Side-chain changes in a minibinder against an AdoMet activation domain-containing protein

The surface that the binder covers is a largely helical face, bordered by a loop near the N-terminus, on an AdoMet activation domain-containing protein from Bacillota. The 80-residue minibinder meets it with its first helix, two strands and adjoining loops. All structures and binding outcomes described here come from computation, and none has been measured.

Target sequence: MIEQVIRLIQGDPQDQKLKETIKEMLKDIENSCPFRIQYRIEPIKKSNRGFLCQRSQLLLEGNLADTMLRTCDQIVVLVCTLGYPFEQKLAYYAQKDVALSLIWDACGSIWIENQLDQFEKELSVSYLTDRFSCGYGDLPLSLQNQIVSSLPNIGIHVLPSHMMYPTKSVSAFLGISSQKQPARIKGCAYCTMNKHCPYKKKEKNCGI

Starting binder: DRFEEVAERQGKRNSRTVSRYYDPSTMEIKVEKLDENSARVTITIEPLPSKKGFKRIVLTMDLKEKDGEIRIVSAKGTSQ

Backbone model:
């Protein structure tokens, strides 16, 4: 995880003080920011408008959904968060030293991604696509409130901007398929930073 | 310019990170090239009007290019 955080913030991998700061922050997240998740698995059907989740009636329109779900007959719909304890420290660091708040935020991003990776390993399903989310590619961010409201409440609120609060929260989909999925696709082709991503040419995933 | 691309990315990251308390529309990014392989980036953001007692933040970052990669070799935030 330390190296993933350094890559995310474009830090110097030789900076031992930075490594120690990251190590302490990751330990603080583990001890004080409990990971909370809610999810649902439901059938999907292709329609003329996109992929329709059969229980929730969520409609996933556009090219991103078509690419990710074309071989899938089920979908995982999830929300997760590191909660208000993470948010409180973000605010504390922002006033103390905003450079520390950026490291803390990156630590939270890597931590929640690693928690999601562990969650996926524990699912007893055939093959999973990579995670993808509304607001990426052409998948409308306006789906955010429907996703969050369709799952048991874990303290996530959707703002008028469609952003989630607390800020270290994730909503995502994973397709379930009987066919093996490309392992290297982490949504990089649909990332808003794709053209400028420092990891793309090195065939590495940024972990977001 | 690659230094300006990194500065813009870090500015967007900073503004999102603190957007609960700070107004992203006030963000200003200044890039000062120090030599062929280094730059200093200064990012400033004003607090939201509703957040009394919050001060303007200033993030200063030193960037260095080495082996085709740009890295942040120092960073410091202050409040004013």

Each mutant is built on and compared with the current lead, the best design up to that point. Mutations always refer to the binder, and they come in pairs, so their separate effects can only be inferred.

Glu5Tyr + Gln10Ile, both in the first helix, is predicted to impair binding. Tyr5 reaches the target's Met193, His196, Cys197 and Pro198, where glutamate made no lasting contact, but isoleucine cannot keep the hydrogen bond to the target's Gln10. The binder's Arg71 also loses its bond to the target's Gly11 backbone. The added contact apparently fails to offset these losses, and the starting design remains the lead.

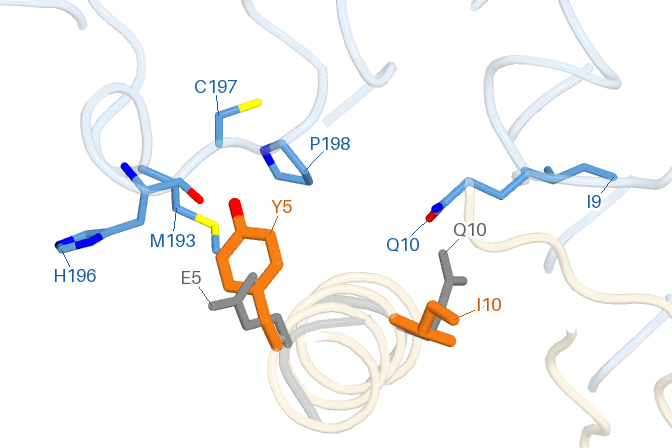
Glu5Tyr + Gln10Ile near target Gln10, Met193 and His196 to Pro198, with old side chains in gray, new ones in orange and target residues in blue. The close-ups each come from a single predicted structure, whose polar contacts are dashed; the text follows the consensus of the predictions, so the two can differ.

Arg71Ala + Lys76Arg, in the fourth strand, is predicted to be harmful. Arg71 bonded to the target's Gly11 backbone and lay against Pro13, whereas alanine is too short to do more than graze that loop. Position 76 only skims the target's Asp97 and Ala99 with either side chain, making the truncation the likelier cause.

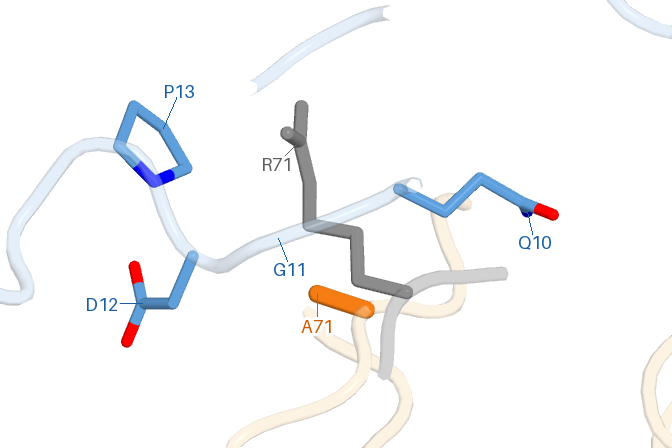
Arg71Ala beside target Gln10, Gly11, Asp12 and Pro13.

Arg20His + Lys66Arg is predicted to improve binding and becomes the current lead. In the loop after the first helix, His20 keeps arginine's contact with the target's Tyr165 and trades contact with Glu87 for a hydrogen bond to Thr167. The binder's Tyr21 now bonds to Glu87. In the third strand, Arg66 forms a salt bridge with the target's Asp12, where lysine had no stable partner. Either site could account for the gain.

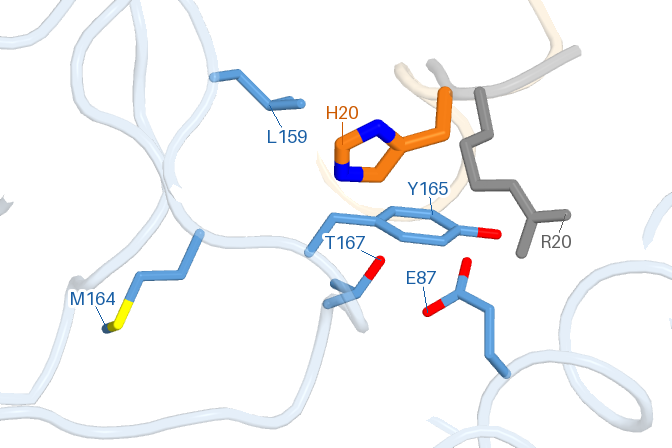
Arg20His with target Glu87, Tyr165 and Thr167.

For Arg16Gln + Ile57Tyr, the predicted effect is damaging. Helix position 16 stays out of the interface, while Tyr57 in the third strand rests on the target's Val98 as isoleucine did. The binder's Gly53 even gains a backbone hydrogen bond to the target's Gln95, so the contacts do not explain the decline.

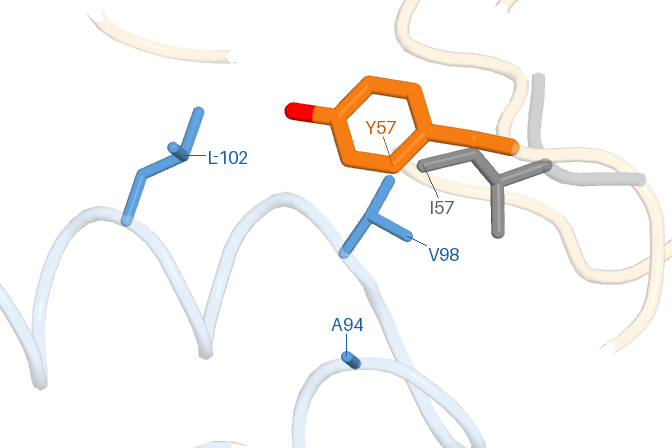
Ile57Tyr near target Ala94, Val98 and Leu102.

His20Arg + Phe54Pro is predicted to impair binding. The restored arginine forms a salt bridge with the target's Glu87, but histidine's bond to Thr167 disappears, as does the one from the binder's Tyr21 to Glu87. Proline at loop position 54 gives up phenylalanine's contact with the target's Gln95, and the binder's Thr17 separates from the target's Asp105. The salt bridge seems poor compensation.

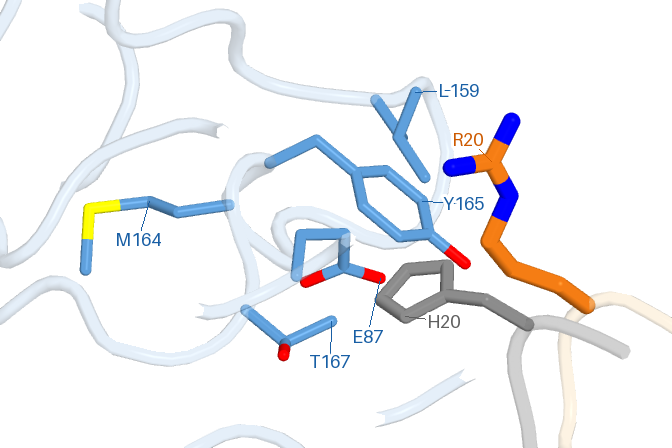
His20Arg with target Glu87, Tyr165 and Thr167.

Pro24Tyr + Arg71Gln is predicted to be severely damaging. Like alanine, Gln71 only brushes the target loop, losing arginine's hold on Gly11 and Pro13. Loop position 24 has no steady target contact either way, although removing a proline could loosen the binder's own structure. That might explain why the binder's Asn14 leaves the target's Leu102 and His20 loses its bond to the target's Thr167.

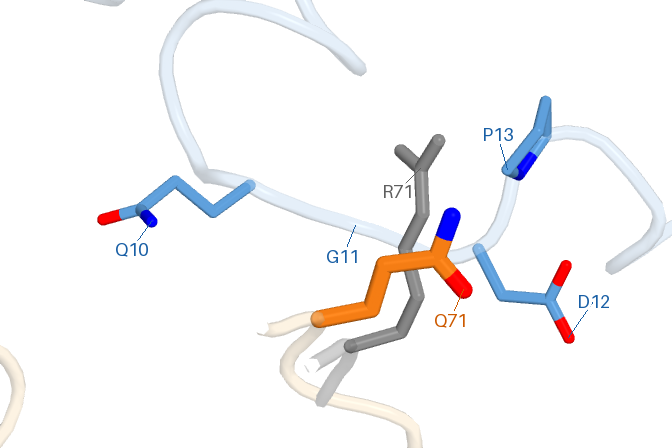
Arg71Gln beside target Gln10 to Pro13.

Ser19Ala + Ile72Val is predicted to be advantageous, and this mutant takes over as the current lead. Unlike serine, Ala19 in the loop nestles against the target's nonpolar Met163. The binder's His20 also meets Met163 and shifts its hydrogen bond from the target's Thr167 to the Met164 backbone. In the fourth strand, Val72 retains the backbone-to-backbone bond with the target's Gln10 and adds packing against it. A closer fit at either site may be responsible.

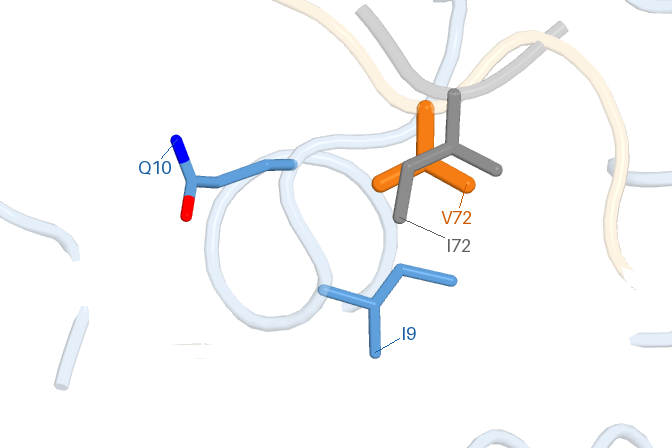
Ile72Val next to target Ile9 and Gln10.

Arg9Glu + Ser79Thr is predicted to be tolerated, with essentially no change, so the lead is kept. Helix position 9 exchanges a hydrogen bond to the target's Gln10 for contact with His196. Thr79, in the fourth strand, leans on the target's Gln95 where serine bonded to its backbone. The binder's Gln10 gains a bond to the target's Ile9 backbone, and the exchanges appear to balance.

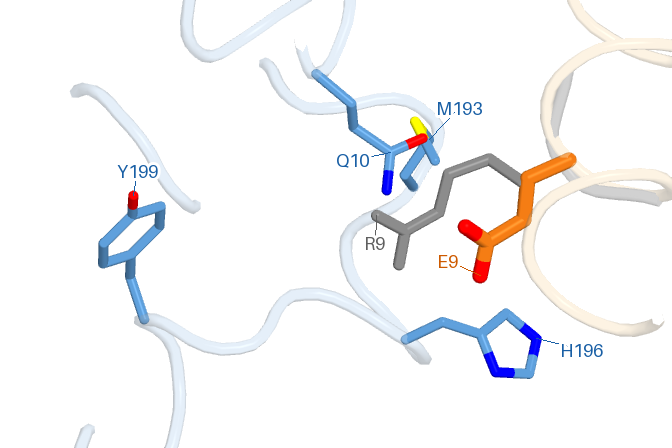
Arg9Glu with target Gln10, Met193 and His196.

His20Phe + Ile57Val is predicted to be harmless but no better, and is not carried forward. Phe20 lies against the target's Leu159, Met163 and Tyr165, and this nonpolar contact may make up for histidine's lost bond to Met164. The shorter Val57 no longer reaches the target's Val98, and the binder's Ala19 leaves Met163, with no evident net cost.

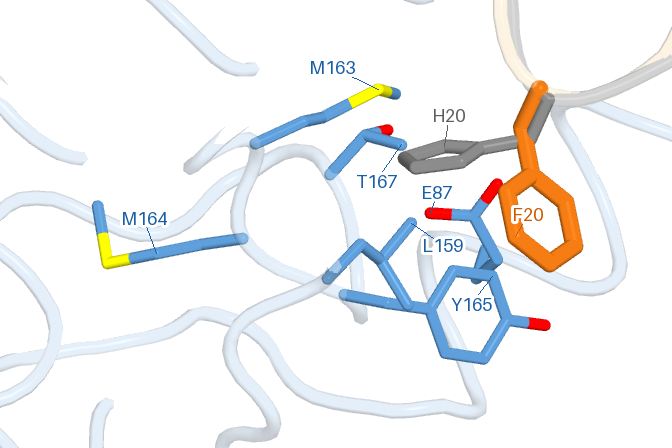
His20Phe among target Leu159, Met163, Met164 and Tyr165.

With Asn14Leu + Arg71Tyr, binding is predicted to improve, giving a new current lead. Leu14 in the first helix keeps asparagine's contact with the target's Leu102 and is a better chemical match for it. Tyr71 gives up arginine's hydrogen bond but spreads across the target's Gly11, Asp12 and Pro13. The binder's Val6 now touches the target's Gln10, while the binder's Gln10 loses its bond there. Taken with the alanine and glutamine mutants, this suggests that position 71 needs to cover the loop.

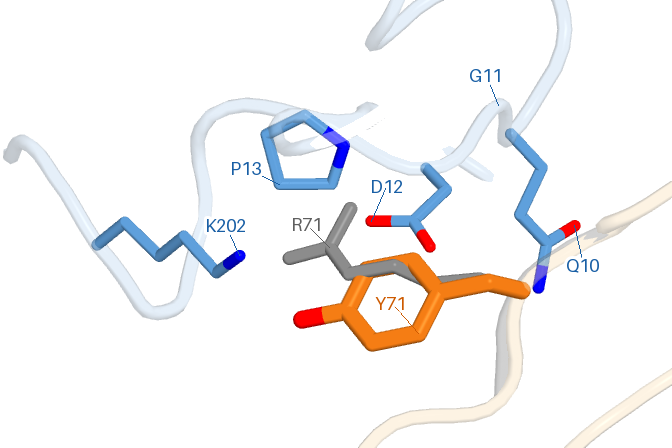
Arg71Tyr beside target Gly11, Asp12 and Pro13.

Phe54Met + Gly77Ala is predicted to be harmful. Methionine, like proline, fails to keep the contact with the target's Gln95. Ala77 in the fourth strand loses glycine's backbone hydrogen bond to the target's Asp97, perhaps because its methyl group prevents a close approach. The bonds from the binder's Arg13 to the target's Leu8 backbone and from Thr17 to Asp105 also go.

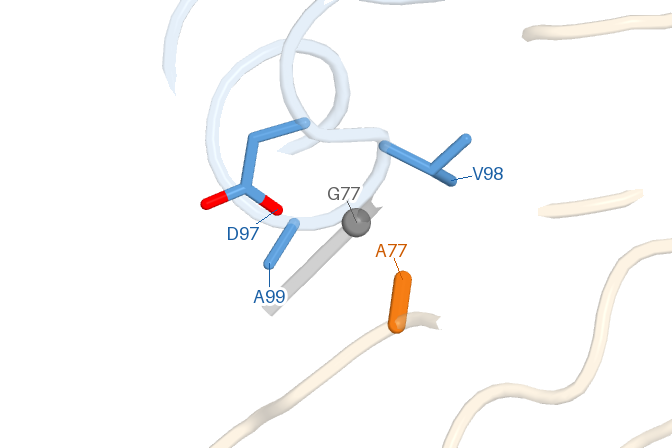
Gly77Ala near target Asp97, Val98 and Ala99.

The prediction for His20Trp + Tyr21Phe is impaired binding. Trp20 touches the same target residues as Phe20 did, again without the bond to Met164. Phe21 stays on the target's Ala91 but lacks the hydroxyl that bonded to Glu87. Since phenylalanine was tolerated at position 20, the missing hydroxyl is a plausible cause, though tryptophan's bulk may also matter.

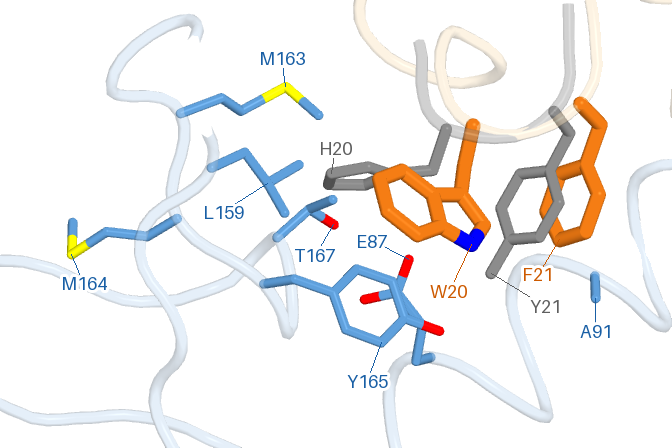
His20Trp + Tyr21Phe with target Glu87, Ala91, Leu159, Met163 and Tyr165.

Tyr71Phe + Val72Ile is predicted to be neutral, leaving the lead in place. Phe71 covers the target's Gly11 to Pro13 as tyrosine did, suggesting that the ring matters more than the hydroxyl. Ile72 preserves the backbone bond to the target's Gln10. Its harmless return hints that Ala19 supplied the earlier gain, although neither was tested alone.

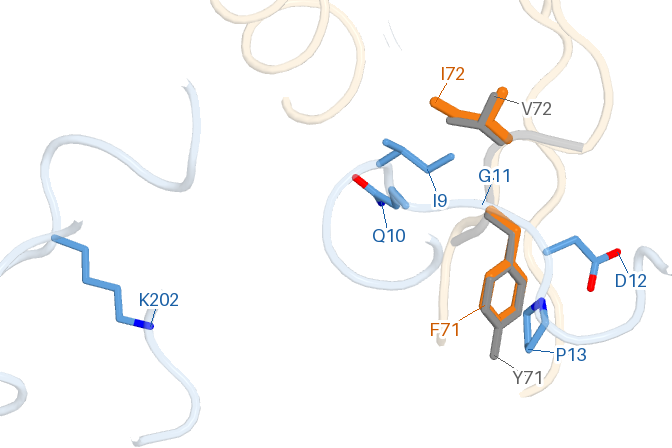
Tyr71Phe + Val72Ile along target Gln10 to Pro13.

Gln10Arg + Tyr21Val is predicted to be damaging. Arg10 settles against the target's Ile9, which glutamine only grazed, but Val21 loses both the bond to Glu87 and the contact with Ala91. The binder's Ala19 and His20 also withdraw from the target's Met163, so the tyrosine may help seat this whole loop.

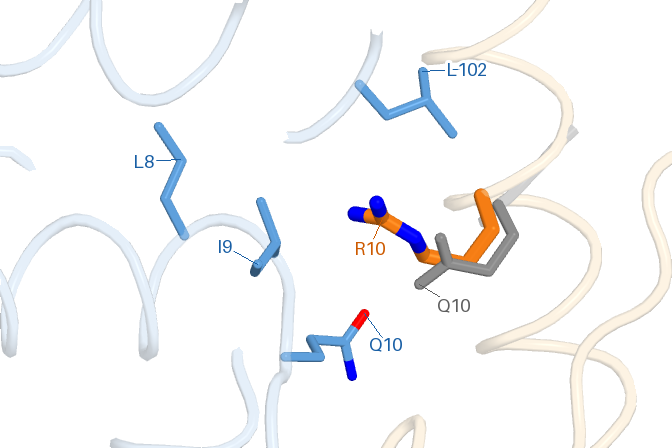
Gln10Arg near target Leu8, Ile9 and Gln10.

Thr17His + Glu69Trp is predicted to impair binding. His17 moves threonine's hydrogen bond from the target's Asp105 to Ser101 and reaches Leu90. The larger ring may displace the helix, since the binder's Arg9, Arg13 and Leu14 lose their interactions with the target's Gln10, Leu8 and Leu102, respectively. Trp69 in the fourth strand adds contact with the target's His196 to Pro198, where the lead's glutamate had none, without rescuing the mutant.

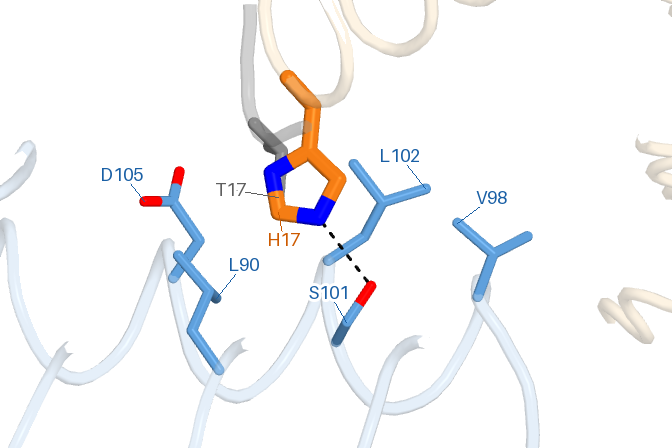
Thr17His with target Leu90, Ser101, Leu102 and Asp105.

The best design overall carries Asn14Leu + Ser19Ala + Arg20His + Lys66Arg + Arg71Tyr + Ile72Val. It is predicted to bind far better than the starting design, and its interface is modelled with confidence.

Final binder: DRFEEVAERQGKRLSRTVAHYYDPSTMEIKVEKLDENSARVTITIEPLPSKKGFKRIVLTMDLKERDGEIYVVSAKGTSQ

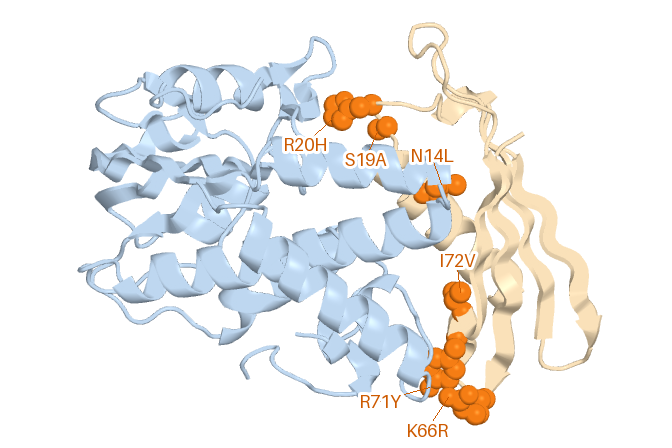
The whole final complex, with the target in pale blue, the binder in pale orange and side chains that differ from the start as orange spheres.

On the target's helical face, the predictions favor a nonpolar residue at binder position 14 against Leu102, a compact threonine at 17 bonding to Asp105, and a tyrosine at 21 spanning Glu87 and Ala91. They also favor keeping Phe54 against the target's Gln95 and Gly77 beside its Asp97, with the binder's Ile57 and Leu59 resting on Val98. Around the target's Met163 and Tyr165, they favor alanine at binder position 19 and a modest ring, histidine or phenylalanine, at 20. The target's N-terminal loop appears best served by an aromatic ring at 71, a backbone bond from 72 to Gln10, and an arginine at 66 paired with Asp12.

With the caution that every mutation was tested alongside another, the predictions argue against alanine or glutamine at 71, removing the hydroxyl at 21, enlarging 17 or 77, and replacing Phe54 or Pro24. They give no support to reaching for the target's His196 to Pro198 with large aromatic side chains when established contacts are lost in exchange.